User: The target is a YCII-related domain-containing protein from Spirosoma: MKYVIHAYDHPASLDRRMAVRPAHLDYVRQLKANGQFILGGALLDPDGQMIGSMLMLELESDEQLRQYLLTDPYIVERVWDRIDVKPFRQADV

The starting binder is a nanobody: QVQLVESGGGLVQAGGSLRLSCTASGRIFSNADLAWFRQAPGKEREFLATVYKDSGNTYYMDSVKGRFTISRDKGKNTVYLQMDSLKPEDTAVYYCTAADFRDGVRYYWGQGTQVTVSS

The two are predicted to dock like this:
């Protein structure tokens, strides 16, 4: 199942995001190596500042999704404040 | 307002055991996945174990598998972490977390309880 994740940072957390970012990217590289990462990146405000993240993941179960939602370094270190997750079906185009 | 309150931390000799407890005000525990994390001095916070709301299944990180047991008591809105065969490297502040999926994903964190394992 594909999932789309929109995550939004706590107010005034950019310094914490930058400090945690190497660990987050290492974690995402592990997801990619396991075939679980489709795409992702930073969400930007109109001035180009990072304010959150978008990820699209391929996971085998809801429990794998919930495991991800407990272990991403941006969650563990409280960079992300709000997270929206939807199951996703890619259009056939 | 939802509050998570940890208890049961303290000083213990290597090889010993502790049981941590975490209770919530409100009904958060009945609707959330429950988890324990820890943070040792100078290290990043580490996920340890979870119990899933719907299935009741548990998951453990390899570093604690076989030594730690997570459980929940729905009647008391309480999650436990039984820690056996403790090692000095288990010394950390331990945090409980509730992950509520009813309206987006929301996380509730406790203030933490100190566990110190002496050699």
């Amino acid at each position: 199942m594909k999932y789309v994740i929109h995550a939004y940072d706590h107010p005034a957390s950019l310094d914490r995001r930058m400090a945690v970012r190497p660990a987050h990217l290492d974690y995402v590289r592990q997801l990619k190596a396991n075939g679980q990462f489709i795409l992702g990146g930073a969400l930007l405000d109109p001035d180009g500042q990072m304010i959150g993240s978008m990820l699209m993941l391929e996971l085998e179960s809801d429990e794998q999704l919930r495991q991800y939602l407990l272990t991403d370094p941006y969650i563990v270190e409280r960079v992300w404040d709000r997270i929206d997750v939807k199951p996703f079906r890619q259009a056939d185009v | 307002q939802v509050q998570l309150v940890e208890s049961g931390g303290g000083l213990v000799q290597a090889g010993g055991s502790l049981r941590l407890s975490c209770t919530a005000s409100g009904r958060i525990f009945s609707n959330a996945d429950l988890a324990w994390f820890r943070q040792a001095p100078g290290k990043e916070r580490e996920f340890l174990a979870t119990v899933y709301k719907d299935s009741g299944n548990t998951y453990y990180m390899d570093s604690v598998k076989g030594r730690f047991t997570i459980s929940r008591d729905k009647g008391k809105n309480t999650v436990y972490l039984q820690m056996d065969s403790l090692k000095p490297e288990d010394t950390a502040v331990y945090y409980c977390t509730a992950a509520d999926f009813r309206d987006g994903v929301r996380y509730y964190w406790g203030q933490g309880t100190q566990v110190t394992v002496s050699s």

Where do they meet?

Reply: The site spans a helical stretch of the target, from Asp62 to Glu77, a loop at Arg78 and a strand around Ile83. Binder Ala35, Phe37, Phe47 and Thr50 surround target Leu70, binder Asp33 and Asp54 form salt bridges with target Arg66, and CDR3 reaches the strand. Numbering is sequential along each chain, not an antibody scheme. All structures and binding effects here are predictions, not experimental findings.

User: True or false: histidine in place of Asp33, isoleucine in place of Thr50 and Val105, and asparagine in place of Tyr107 would boost the binder's affinity.

Reply: False; predicted affinity drops sharply. The mutations remove an acid paired with target Arg66 and a ring lying against target Leu69, Ile75 and Ile83. Either loss could matter, but no reliable pose emerges. The starting design remains the running best.

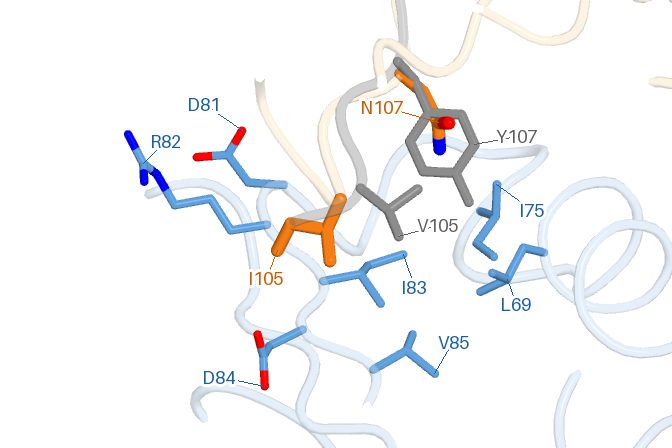
Asparagine at 107 and isoleucine at 105, overlaid on the earlier pose near target Leu69, Ile75 and Ile83, with old side chains gray, new ones orange and target residues blue. Only one of the repeated predictions is pictured each time, with dashes for its possible hydrogen bonds; some don't hold up in repeat predictions, and the text doesn't count them.

User: What would you expect methionine in place of Tyr52 and aspartate in place of Val105 to do to binding?

Reply: Probably weaken it greatly, and the predicted placement is uncertain. Binder Tyr52 rests against target Glu63 and Arg66, and binder Val105 against target Ile83. A charge beside that hydrophobic isoleucine may be costly, though neither mutation is isolated.

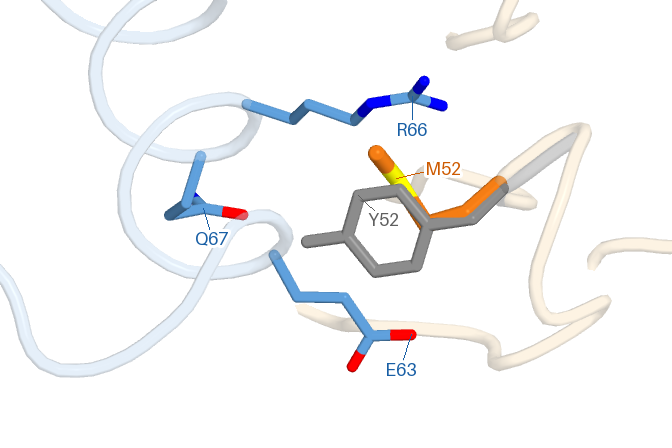
Methionine at 52, overlaid on the earlier pose near target Glu63, Arg66 and Gln67.

User: What consequence do leucine in place of Ala35 and Phe101, arginine in place of Thr50, and phenylalanine in place of Tyr107 have?

Reply: Predicted binding becomes much weaker, with no dependable pose. Two small binder residues touching target Leu70 grow, so crowding is plausible, but both CDR3 rings touching target Leu69 also change.

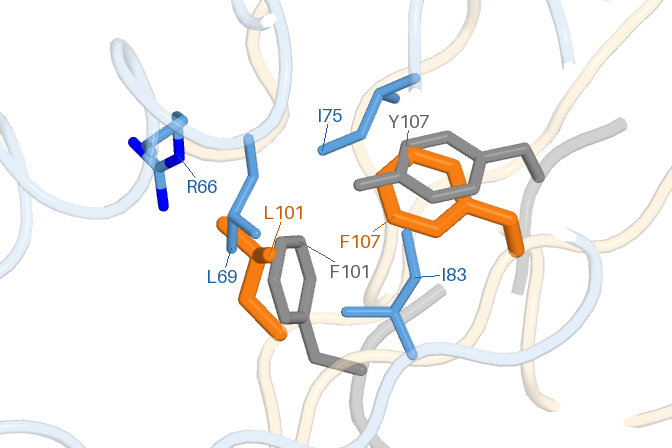
Phenylalanine at 107 and leucine at 101, with target Arg66, Leu69, Ile75 and Ile83.

User: What happens if we go with arginine in place of Ala35 alone?

Reply: Modelled binding gets far weaker. The alanine's methyl group meets target Leu70, where a long, charged side chain probably cannot fit, although the new arrangement is uncertain.

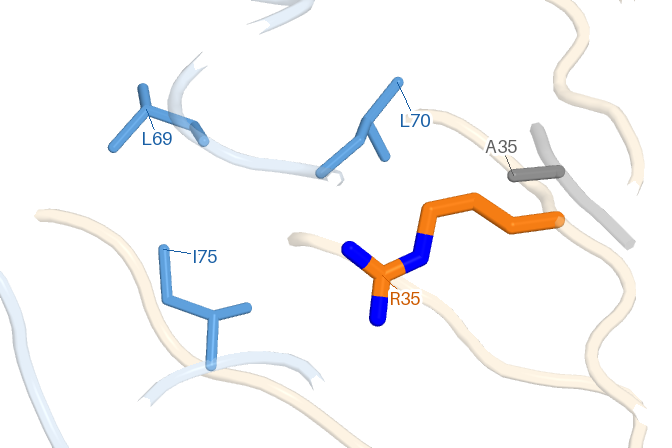
Arginine at 35, with target Leu69, Leu70 and Ile75.

User: With phenylalanine in place of Ala35, arginine in place of Tyr52, tyrosine in place of Ser55 and glycine in place of Tyr59, is the binder stronger or weaker?

Reply: Much weaker in the prediction, with no trustworthy pose. Possible causes include bulk beside target Leu70, positive charge near target Arg66, and disrupted contacts with target Glu63 and Gln67.

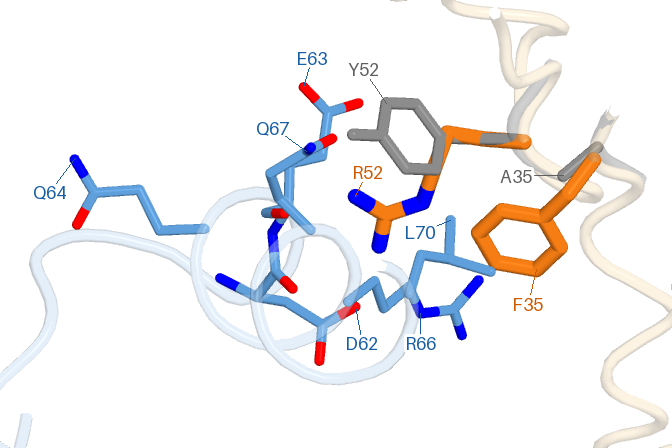
Arginine at 52 and phenylalanine at 35, overlaid on the earlier pose near target Glu63, Arg66 and Leu70.

User: Is the variant with phenylalanine in place of Tyr59 worse at binding than the running best?

Reply: No, it is predicted to be about equivalent. Either ring lies against target Gln67, suggesting the hydroxyl adds little. Tyrosine stays.

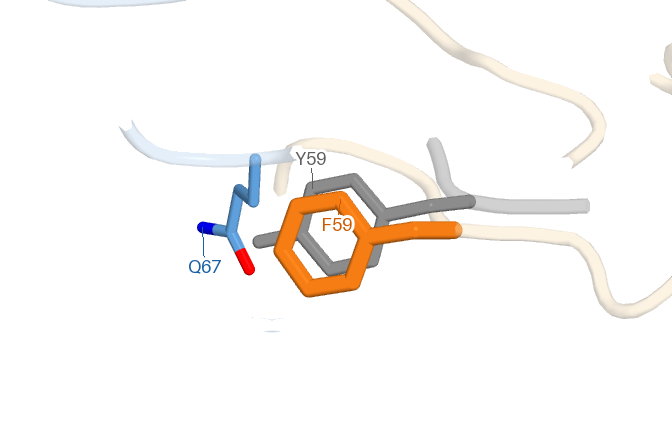
Phenylalanine at 59, with target Gln67.

User: True or false: phenylalanine in place of Tyr52, leucine in place of Phe101, alanine in place of Val105 and glycine in place of Tyr107 would boost affinity.

Reply: False; computed affinity falls steeply and the pose is unresolved. Three CDR3 side chains shrink, probably uncovering target Leu69, Ile75 and Ile83, but this step cannot assign individual blame.

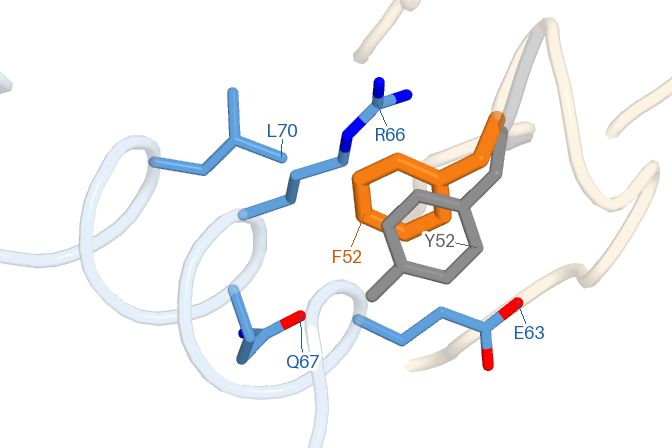
Phenylalanine at 52, overlaid on the earlier pose near target Glu63, Arg66 and Gln67.

User: What would you expect from tyrosine in place of Gly104, if anything?

Reply: Probably nothing; predicted binding stays about level. Glycine only grazes target Ile83, whereas tyrosine hydrogen-bonds to target Arg82 and leans on it and target Asp84. The contacts do not explain the lack of gain, and the mutation is not kept.

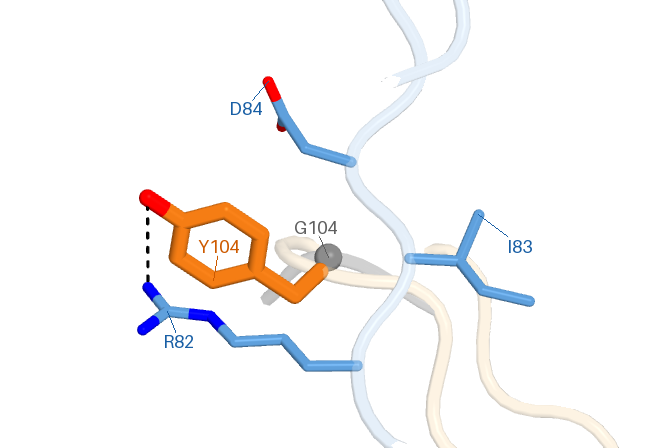
Tyrosine at 104, with target Arg82, Ile83 and Asp84.

User: What follows from valine in place of Thr50, leucine in place of Tyr52, alanine in place of Ser55 and arginine in place of Tyr59?

Reply: Predicted binding becomes weaker. CDR2 gives up two rings and the serine hydroxyl that bonds to target Glu63. That may loosen its hold on the helix, but the new contacts cannot be placed reliably.

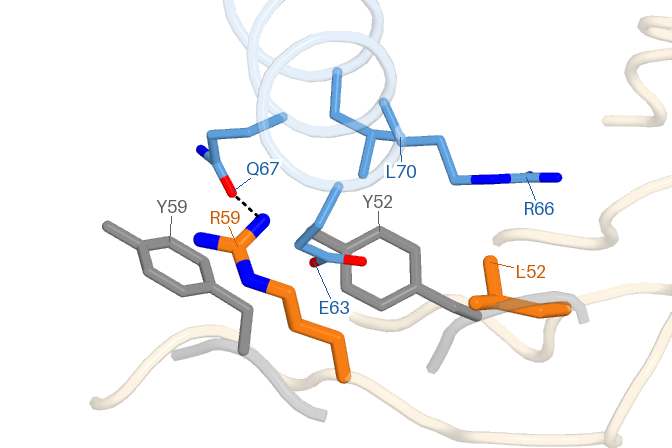
Leucine at 52 and arginine at 59, with target Glu63, Arg66 and Gln67.

User: What happens with glutamate in place of Phe101?

Reply: Computed binding gets much weaker, without a settled pose. The original ring covers target Arg66 and Leu69. Glutamate could in principle pair with arginine, but nonpolar surface seems more valuable here.

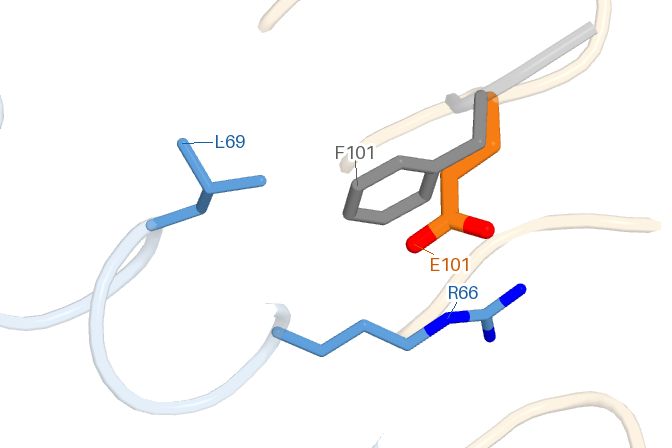
Glutamate at 101, overlaid on the earlier pose near target Arg66 and Leu69.

User: Would tyrosine in place of Asp33 make a stronger or weaker binder?

Reply: A far weaker one, as modelled. Aspartate forms a salt bridge with target Arg66, which a bulky neutral ring cannot reproduce. That is a likely cause, though the variant's pose is doubtful.

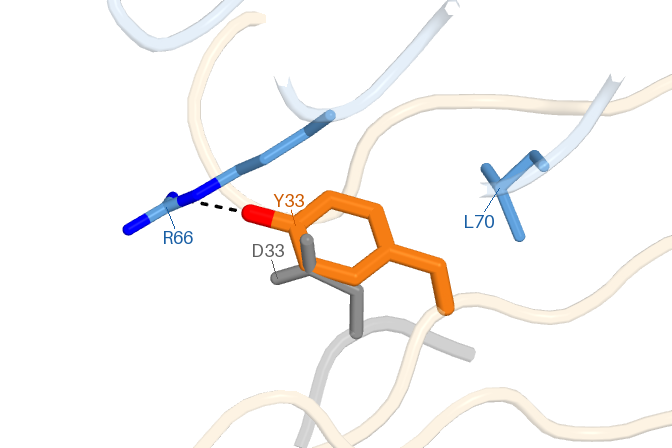
Tyrosine at 33, with target Arg66 and Leu70.

User: Is phenylalanine in place of Tyr52, alone, worse for binding than the running best?

Reply: No, it is predicted to be better, and becomes the running best. Both rings meet target Glu63 and Arg66, so the contacts leave the gain unexplained. Perhaps the hydroxyl is partly buried without a good partner.

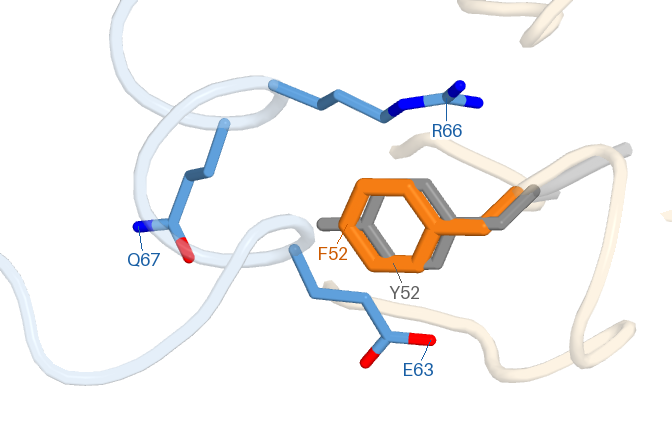
Phenylalanine at 52, with target Glu63, Arg66 and Gln67.

User: True or false: tryptophan in place of Phe101 would boost affinity.

Reply: True, predicted affinity goes up, and the mutation is kept. The larger ring retains target Arg66 and Leu69 and reaches target Val85. That coverage apparently outweighs losses elsewhere: binder Phe37 leaves target Val76, and binder Tyr107 loses its packing and hydrogen bond with target Leu69.

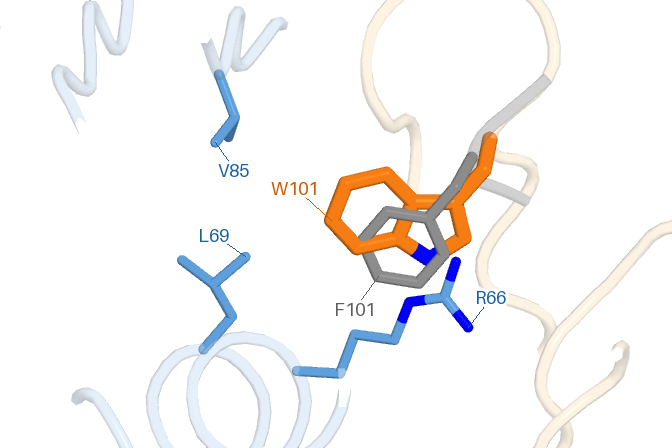
Tryptophan at 101, with target Arg66, Leu69 and Val85.

User: What would you expect from isoleucine in place of Ala35, tryptophan in place of Thr50, arginine in place of Phe52 and phenylalanine in place of Val105?

Reply: Much weaker predicted binding. Binder positions 35 and 50 both contact target Leu70, and the arginine pairs with target Asp62, but it also sits near the like-charged target Arg66. The backbone hydrogen bond from binder 105 to target Ile83 disappears, as does binder Ser55's bond to target Glu63. Repulsion and lost bonds may together outweigh the gains.

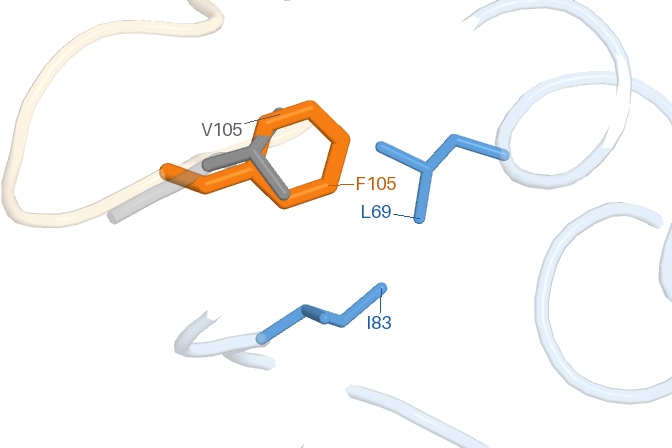
Phenylalanine at 105, with target Leu69 and Ile83.

User: What consequence do methionine in place of Leu34 and isoleucine in place of Gly104 have?

Reply: Modelled binding becomes stronger, and both carry forward. Isoleucine settles against target Arg82 and Asp84, while binder 34 has no stable target contact before or after. Binder Asp54 loses its salt bridge to target Arg66. The added strand packing may help, but tyrosine reaches the same residues without benefit, so isoleucine's shape or an internal effect of methionine could matter.

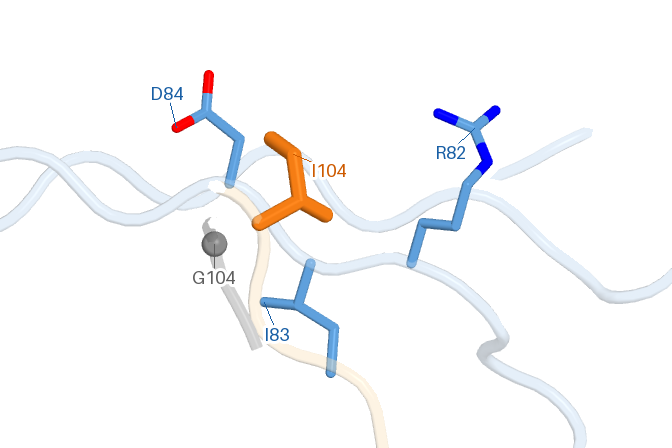
Isoleucine at 104, with target Arg82, Ile83 and Asp84.

User: What happens with aspartate in place of Ser30 and threonine in place of Asn31?

Reply: Predicted binding gets weaker. Neither CDR1 position holds the target before or after, so the effect is probably indirect. Binder Lys53 approaches the like-charged target Arg66, and binder Asp33 and Phe52 lose some packing, although binder Asp54's salt bridge and Tyr107's hydrogen bond return.

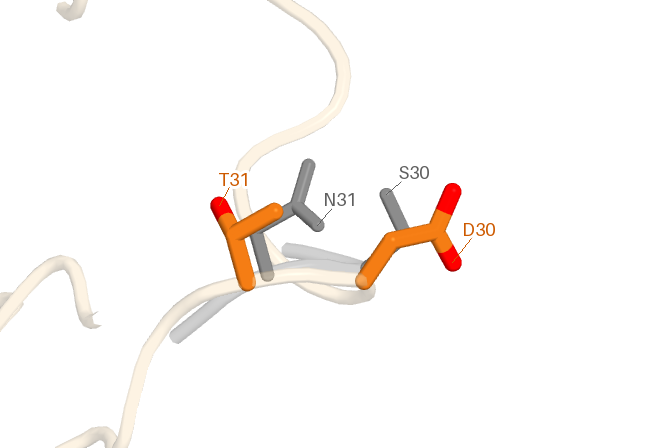
Aspartate at 30 and threonine at 31, with no target residue close enough to draw.

User: Would glutamine in place of Tyr107 give a stronger or weaker binder?

Reply: Far weaker, by prediction. Tyrosine presses against target Ile75 and Ile83, whereas glutamine only brushes the surface. Despite some new contacts elsewhere, binder Val105 loses its backbone bond to target Ile83, suggesting the ring helps seat CDR3 along the strand.

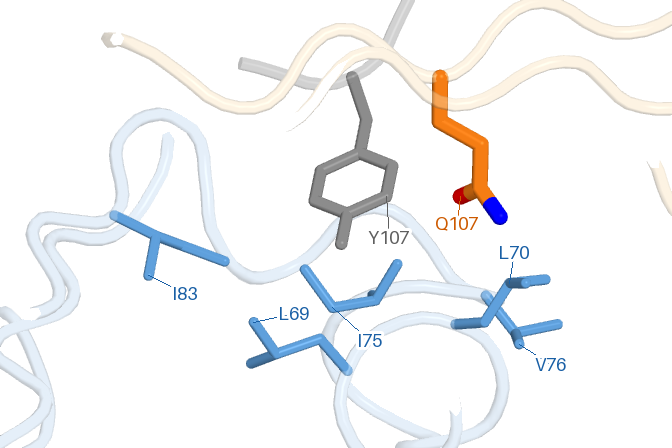
Glutamine at 107, with target Leu70, Ile75, Val76 and Ile83.

User: Is the variant with serine in place of Ala32, threonine in place of Lys53 and Asp54, and glycine in place of Arg102 worse than the running best?

Reply: No, its predicted binding is better, and all four are kept. Binder 32 and 102 still make no lasting target contact, and both threonines only skim target Arg66. Binder Ala35 and Phe37 regain packing with target Leu70 and Val76 respectively, and binder Arg45 regains a hydrogen bond with target Glu77. Less positive charge near target Arg66 or a shift in loop shape may help, but no mutation is isolated.

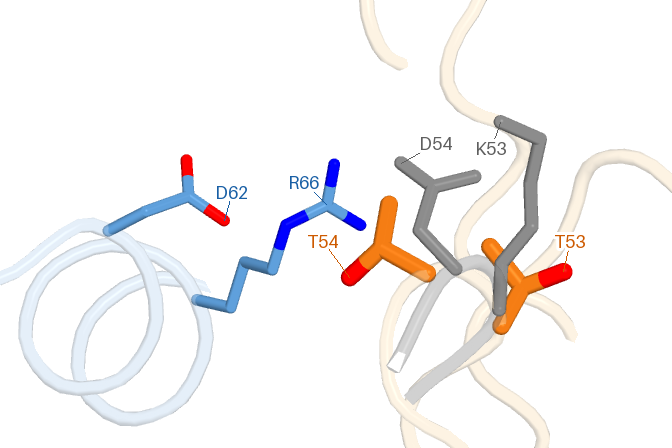
Threonines at 53 and 54, with target Asp62 and Arg66.

User: Which design is best overall?

Reply: The one with binder Ser32, Met34, Phe52, Thr53, Thr54, Trp101, Gly102 and Ile104, which has a confidently modelled interface and is predicted to bind far better than the start: QVQLVESGGGLVQAGGSLRLSCTASGRIFSNSDMAWFRQAPGKEREFLATVFTTSGNTYYMDSVKGRFTISRDKGKNTVYLQMDSLKPEDTAVYYCTAADWGDIVRYYWGQGTQVTVSS

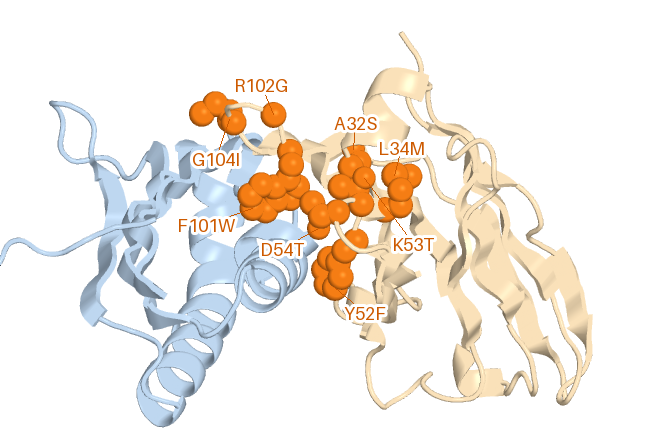
The final complex, with the target pale blue, the binder pale orange and side chains that differ from the start as orange spheres.

User: What does this target want from a binder?

Reply: Around target Arg66, the predictions favor an acid and aromatic rings: binder Asp33, Phe52 and Trp101, the last also covering target Leu65, Leu69 and Val85. Around target Leu70, they favor a small residue at binder 35, alongside the retained Phe37, Phe47 and Thr50. Binder Ser55 and Asn57 supply hydrogen bonds to target Glu63.

Toward the strand, they favor binder Tyr107 over target Ile75 and Ile83, with binder Val105 keeping its backbone hydrogen bond. Binder Ile104 is favored together with Met34, and binder 59 accepts tyrosine or phenylalanine.

In the binder, they argue against arginine at 35, tyrosine at 33, glutamate at 101 and glutamine at 107. Combined mutations suggest, less firmly, avoiding bulk beside target Leu70 and positive charge near target Arg66.